# Design review of a nanobody against a peroxiredoxin

The target was a peroxiredoxin from Betaproteobacteria.

Target sequence: MTPARGGLALMVWSCGPGDAERAATPFVVAQAAAALDLEVEMLFTARSVHWLLAAQQGTKLGFGSEQLPVRDYLQACADAGVRILACSQALAARGLGRDALASQCAGLGGTVAFVERTQDPRWRALVF

Starting nanobody, numbered sequentially along the chain: QVQLVESGGGLVQAGDSLRVSCAGSGFPFDFLALGWFRQAPGKEREFVASIIVVGKTKYADSVRGRFTISRDNAESMMYLQMNSLKPEDTAVYYCAAHLLFGVPRRSPDDYHYWGQGTQVTVSS

The two are predicted to dock like this:
Amino acid sequence: MTPARGGLALMVWSCGPGDAERAATPFVVAQAAAALDLEVEMLFTARSVHWLLAAQQGTKLGFGSEQLPVRDYLQACADAGVRILACSQALAARGLGRDALASQCAGLGGTVAFVERTQDPRWRALVF
Amino acid sequence: QVQLVESGGGLVQAGDSLRVSCAGSGFPFDFLALGWFRQAPGKEREFVASIIVVGKTKYADSVRGRFTISRDNAESMMYLQMNSLKPEDTAVYYCAAHLLFGVPRRSPDDYHYWGQGTQVTVSS
């Protein structure tokens, strides 16, 4: 039995507060992949875990003057079936646990699981 | 800012076909998820059809098989081909767009930009 669809794993690590365009880009790519019927997983790590915090859901992202709250990006990805994961190590480094995460986050993830995706021939991986 | 302008509405007989168009400007059109909504007098705005960037579509049950949504990103145009029109299709038709396009959307609350509407009237 073989999965019918391929997958796209996105590691998001390089964007933090204050870079609305850079932060929006992985969400746009994830939505495009889901629209093409790929299985999609996003792992937010390092300072990028900021974008998954419940307290940050009102912060705006986007291109130029077309800005939306990050909660809209999170919700659109979740509605499309994208699994949004927060790196447990990145949260712990900030004194945070699962309770700090936005409701659209599917759970915790880590680098071992991401590397496993890179070794699976049905998956591709992108780093942002 | 995204701007949307509908055209092509008019008066037709039941059973006729009509194509309405939506011209977009002010943002790269190929980044927009698009939809058609309609509103009859005294009723709420209702979903007709939607199309996302990669061409996936969704239709209201009342128009499935009769209406076809399409887009031409190079010309910044969206179209609604309406065949086998019925008097109950009489409404103002609105073009709508939003920036978040993972799935086609049915709720008006999901759309951030709207045109002014074009009247379609189908007589018996």

All structures and binding outcomes here were computed rather than measured.

## CDR contacts with the target's helices and E66

The binder carrying F27->E/G102->Q was predicted to underperform its parent, the starting design. In the parent, CDR1 residue F27 lay against target E66, and CDR3 residue G102 grazed target Q31, A35 and A80. The variant could not be placed with confidence. Glutamate may have been repelled by E66, and glutamine may have lacked room beside the helices.

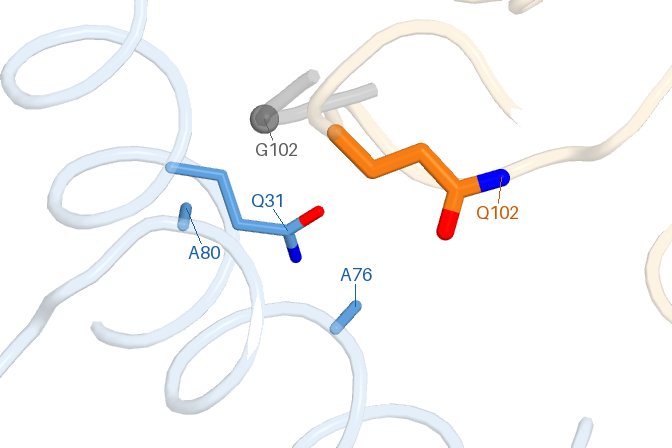
G102->Q beside target Q31, A76 and A80, with the old side chain gray, the new one orange and target residues blue. Only one of the repeated predictions is pictured each time, with dashes for its possible hydrogen bonds; the text goes by what most predictions agree on, which may be fewer bonds.

With L100->D/R105->L, the binder ranked below the parent in predicted binding. Binder L100 had nestled among target Q31, L68, D72, Y73 and A76, while binder R105 formed a salt bridge with target D79. No reliable pose emerged. Aspartate would bring a negative charge into a largely nonpolar site beside D72, and leucine could not keep the salt bridge, so either change could have hurt.

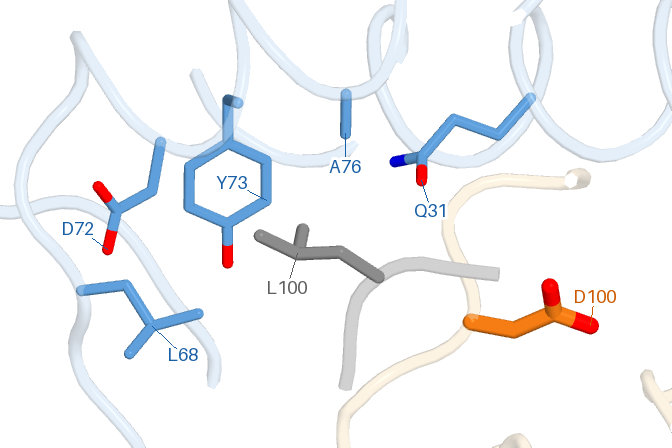
L100->D overlaid on the parent's pose, among target Q31, L68, D72, Y73 and A76.

The predicted effect of I52->N/V54->L on binding was negative. In the parent's CDR2, I52 brushed target A35 and V54 rested on target A35 and L36. The variant's placement was uncertain, but a polar asparagine and a longer leucine may have fitted this small hydrophobic patch less well.

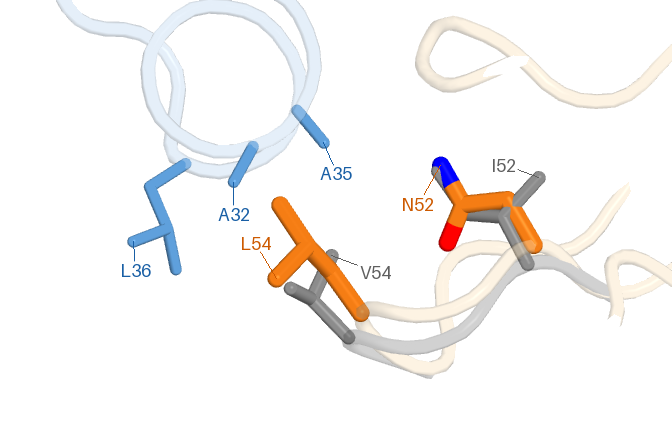
I52->N/V54->L overlaid on the parent's pose, near target A32, A35 and L36.

When V54->I/G102->M was assessed, the binder underperformed the parent in the predictions and had no dependable pose. Both changes added bulk near target A35, which binder V54 had packed against and G102 had only skimmed. Crowding was a plausible cause, since hydrophobic side chains help only where there is space for them.

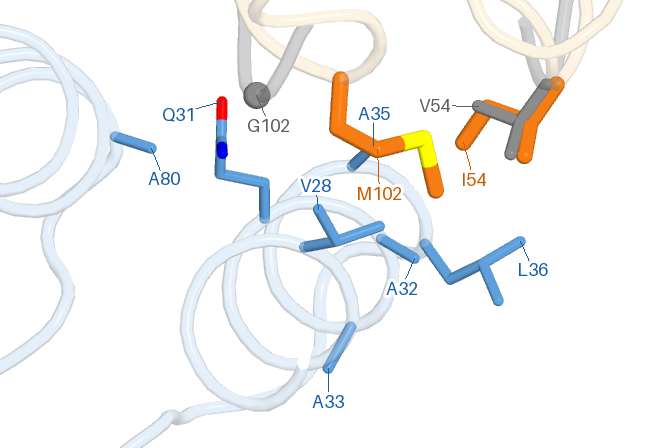
V54->I/G102->M overlaid on the parent's pose, with target residues including Q31, A35, L36 and A80.

The variant carrying G102->A/Y113->H was predicted to outperform the parent and became the new parent. Where glycine had made only glancing contact, A102 packed against target Q31 and formed a backbone hydrogen bond to it. Binder H113 kept the hydrogen bond that tyrosine had made to target E66, while binder R105 lost its packing on target D79. Alanine's methyl group may have filled a small gap and steadied CDR3, though its share could not be separated from histidine's.

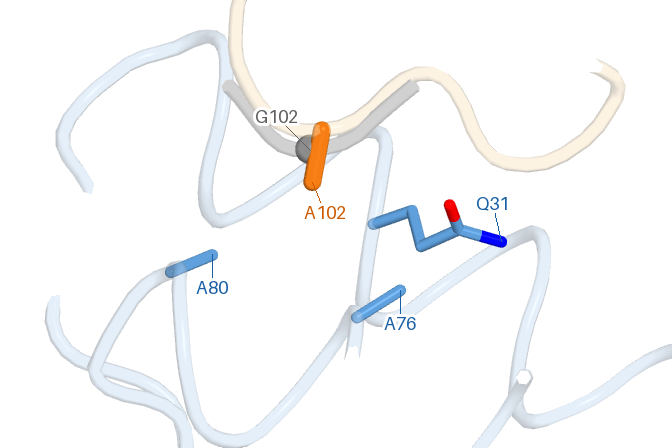
G102->A beside target Q31, A76 and A80.

## CDR3 and the neighboring CDR2 contacts

With L99->I/A102->N, the binder ranked far below the parent in predicted binding. Binder L99 had lain across target E66 and L68, and A102 against target Q31, but the variant had no trustworthy pose. Isoleucine branches closer to the backbone than leucine and may have disturbed the loop, while asparagine may have overfilled alanine's space.

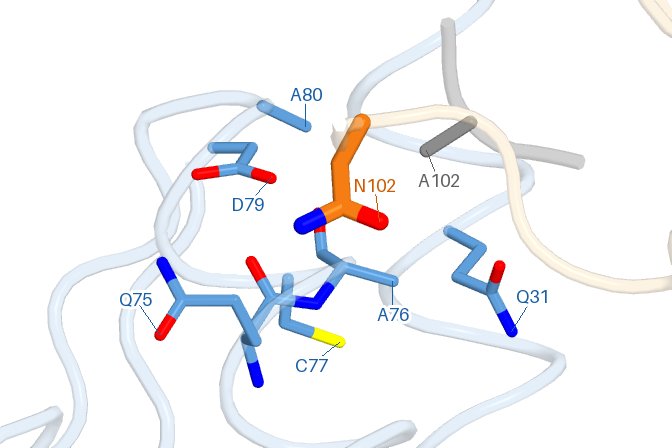
A102->N overlaid on the parent's pose, with target residues including Q31, A76, D79 and A80.

The computed effect of K56->I/L100->S on binding was strongly negative. In the parent, CDR2 residue K56 hydrogen-bonded to the backbone of target A35 and formed a salt bridge with target D37. Isoleucine could do neither, and serine offered little to replace L100's packing around target L68 and Y73. Those combined losses probably explained why no convincing complex was found.

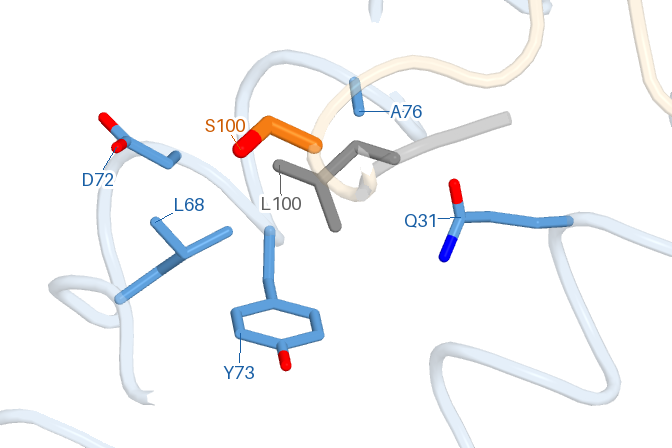
L100->S overlaid on the parent's pose, among target Q31, L68, D72, Y73 and A76.

On assessment, V54->I/A102->Y was predicted to bind far worse than the parent. The contacts of binder V54 with target A35 and L36, and of A102 with target Q31, gave way to an unresolved pose. A tyrosine ring seemed hard to fit so close to the helices, although isoleucine at 54 had now appeared in two losing variants and could also have contributed.

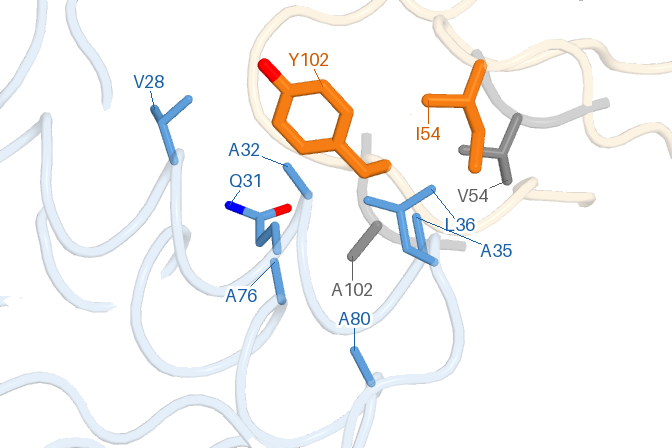
V54->I/A102->Y with target residues including Q31, A35, L36, A76 and A80.

## CDR1 and the rim of the interface

The binder carrying F31->Q/I52->A was predicted to roughly match the parent, and neither change was kept. CDR1 residue F31 had packed on target V28, which the glutamine scarcely reached, and A52 lost isoleucine's light touch on target A35. The salt bridge from binder K56 to target D37 and the packing of binder L100 on target Q31 also disappeared. The contacts did not explain the even result, which suggested that these particular interactions were dispensable here.

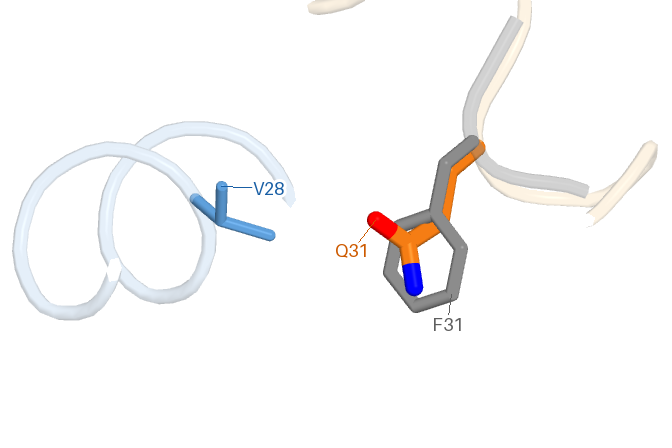
The binder's F31->Q change beside target V28.

With V103->A/H112->N, the binder ranked below the parent in predicted binding. Shortening V103 removed its steady contact with target A80, and N112 only grazed target L68, where histidine had packed. Both changes thinned the CDR3 contact surface, and a small polar amide was probably a poorer partner for leucine than the histidine ring.

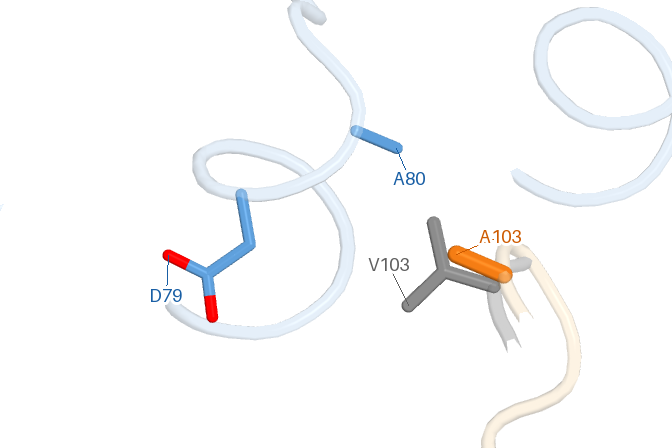
V103->A near target D79 and A80.

The predicted effect of F27->Y/V103->A on binding was positive, and both changes were carried forward. Binder Y27 lay against target E66 as phenylalanine had, while A103 again made no lasting contact. Tyrosine's hydroxyl may have suited the charged surroundings, but no new hydrogen bond from it appeared, and the contacts left the gain unexplained. Because V103->A occurred in both this variant and the previous one, H112->N became the likelier cause of that earlier loss.

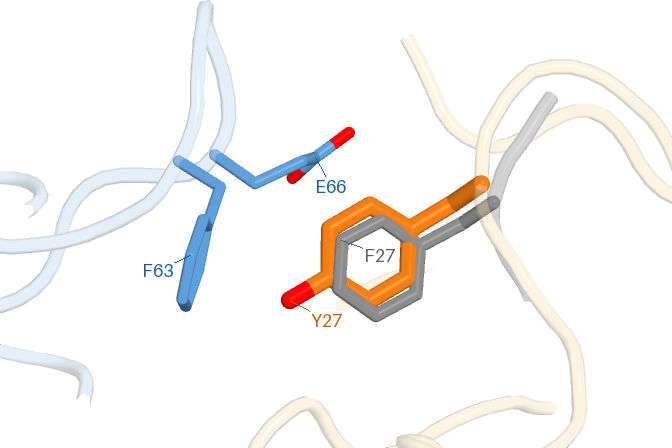
F27->Y beside target F63 and E66.

Assessment of Y27->L/L99->R put the binder far behind the parent in predicted binding. Both original residues had packed on target E66, with L99 also covering target L68. Arginine might in principle pair with the glutamate, yet no credible pose resulted. Losing the aromatic ring and placing a long, charged side chain against L68 may have outweighed any attraction.

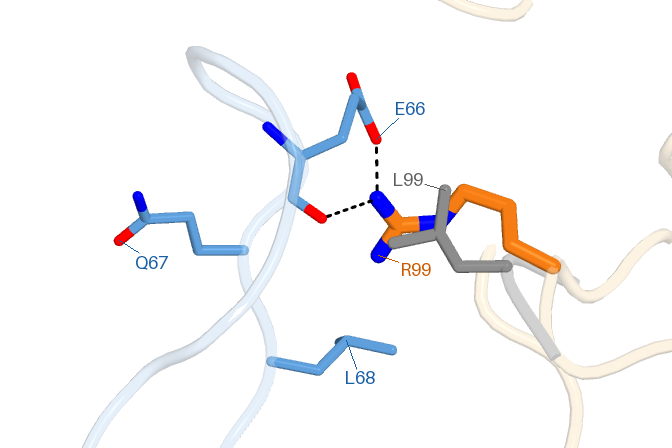
L99->R beside target E66, Q67 and L68.

The variant carrying P28->I/F31->M was predicted to outperform the parent and replaced it. Binder M31 kept phenylalanine's contact with target V28 and also reached target F63, perhaps because a flexible, nonpolar chain could follow that surface better than a rigid ring. Binder position 28 had no steady contact before or after, so any benefit from replacing proline was presumably indirect, through the shape of CDR1.

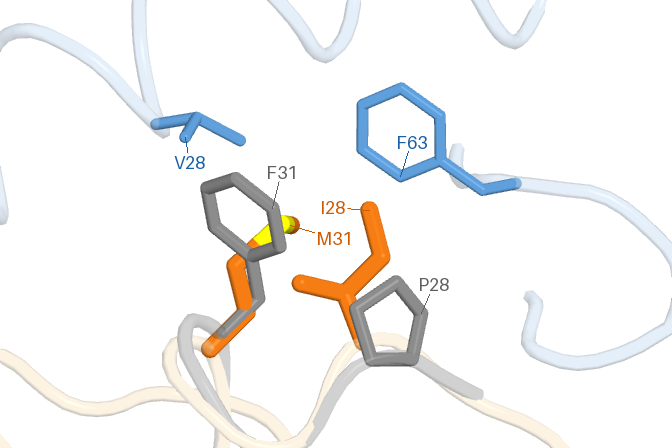
The binder's P28->I/F31->M changes with target V28 and F63.

## The helix face around target Q31 and A35

With M31->F/A102->M, the binder ranked far below the parent in predicted binding and could not be positioned reliably. The first change removed the methionine that spanned target V28 and F63, and the second put a long chain where alanine had sat against target Q31. Since earlier parents had well-defined poses with F31, crowding at binder position 102 was the stronger suspect.

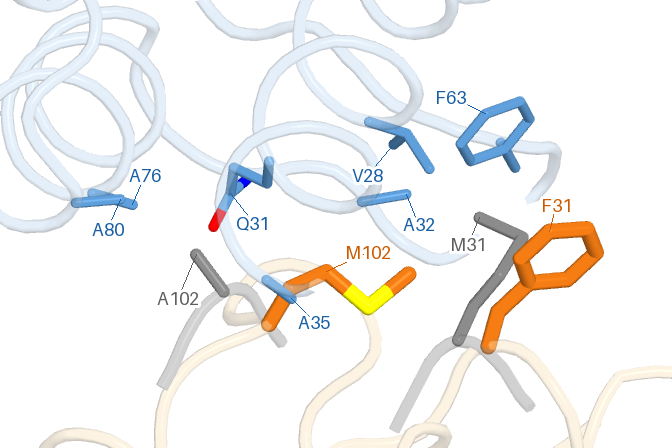
M31->F/A102->M with target residues including V28, Q31, F63, A76 and A80.

The modelled effect of Y27->F/A102->M on binding was strongly negative. The parent's Y27 had packed on target E66 and its A102 on target Q31, whereas the variant had no clear placement. Phenylalanine had previously made the same E66 contact, so this result again pointed toward methionine at 102, though that change was never tested alone.

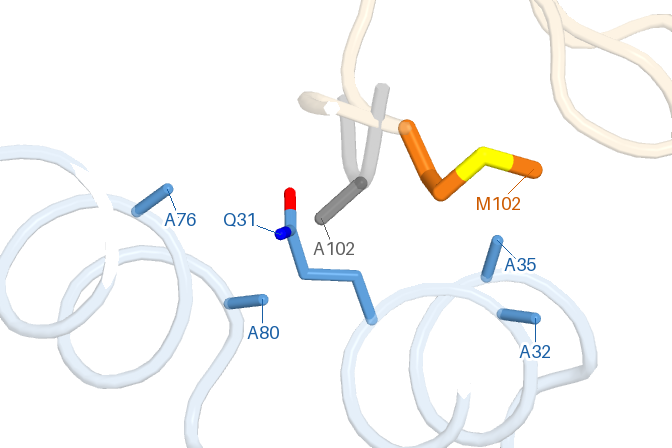
A102->M among target Q31, A32, A35, A76 and A80.

When K56->I/F101->L was assessed, predicted binding fell far short of the parent's, with no dependable pose. Binder F101 had lain along target V28, Q31 and A32 and made a backbone hydrogen bond to Q31. Leucine kept the hydrophobic character but may have lacked the breadth to cover that helix face. Isoleucine also gave up K56's polar links to target A35 and D37, so the cause could not be assigned.

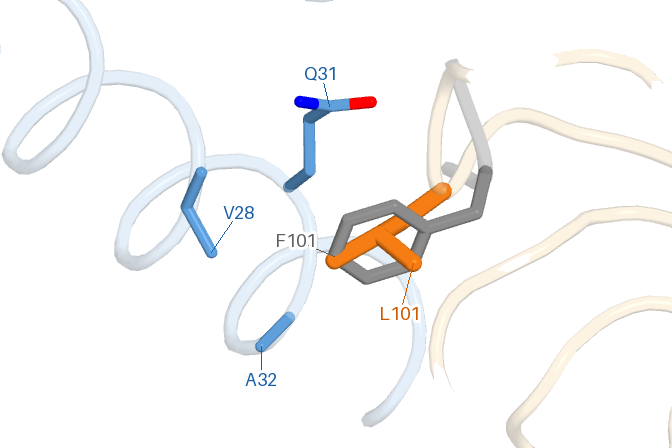
F101->L overlaid on the parent's pose, against target V28, Q31 and A32.

The binder carrying I52->V/F101->Y was predicted to underperform the parent by a wide margin, and its pose was uncertain. Binder I52 had only brushed target A35, and an earlier variant had tolerated alanine there. Suspicion therefore fell on the tyrosine, whose hydroxyl may have found neither space nor a partner where F101 met target V28, Q31 and A32.

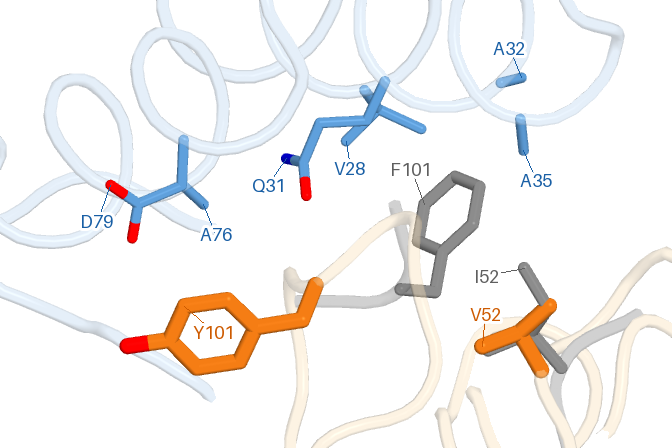
I52->V/F101->Y with target residues including V28, Q31, A32 and A35.

With K56->S/A102->S, the binder ranked far below the parent in predicted binding and yielded no convincing complex. Serine at 56 was uncharged and probably too short to reproduce lysine's bonds to target A35 and D37. At 102, serine added little bulk but put a hydroxyl where alanine had packed on target Q31, so polarity may have mattered there as well as size.

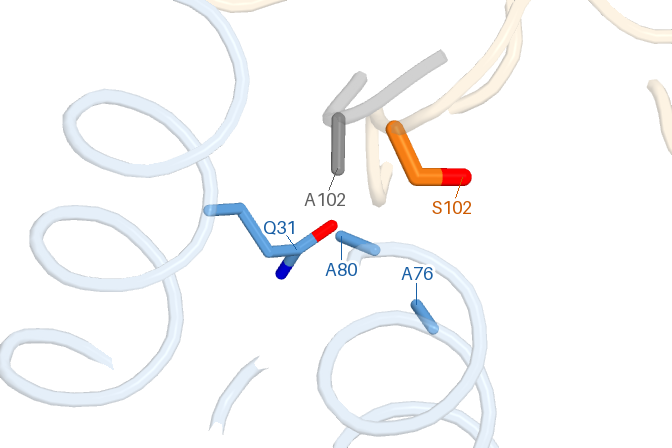
A102->S beside target Q31, A76 and A80.

## The whole interface

The best design carried F27->Y/P28->I/F31->M/G102->A/V103->A/Y113->H. It ranked far above the starting nanobody in predicted binding, and its interface was modelled with moderate confidence.

Final sequence: QVQLVESGGGLVQAGDSLRVSCAGSGYIFDMLALGWFRQAPGKEREFVASIIVVGKTKYADSVRGRFTISRDNAESMMYLQMNSLKPEDTAVYYCAAHLLFAAPRRSPDDYHHWGQGTQVTVSS

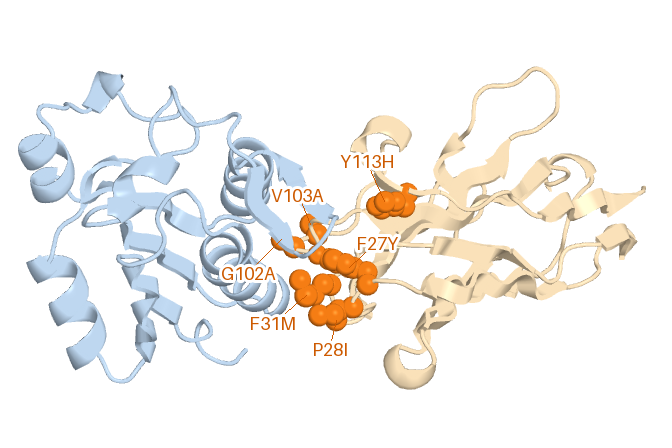
The final complex, with the target pale blue, the binder pale orange and side chains that differ from the start as orange spheres.

The predictions favored a closely fitted hydrophobic stretch in the binder's CDR3: L99 on target E66 and L68, L100 among target Q31, L68, D72, Y73 and A76, F101 along target V28, Q31 and A32, and a small A102 against target Q31. Every variant that altered binder positions 99 to 101 lost ground, even with conservative replacements, as did every variant with anything larger than alanine at 102.

Around that core, the favored binder placed an aromatic Y27 and a hydrogen-bonding H113 against target E66, which also made a backbone hydrogen bond with the binder's framework residue V2. A flexible, nonpolar M31 spanned target V28 and F63, and the H112 ring rested on target L68. In CDR2, a compact V54 covered target A35 and L36, and a long, positive K56 reached the A35 backbone and target D37. Binder positions 52 and 103 appeared more forgiving, as each accepted alanine in one pairing.

The predictions argued against bulk at binder positions 54 and 102, polar or charged side chains at 99 to 102, and removal of the lysine at 56. Because all changes came in pairs, these preferences for single positions remained inferences.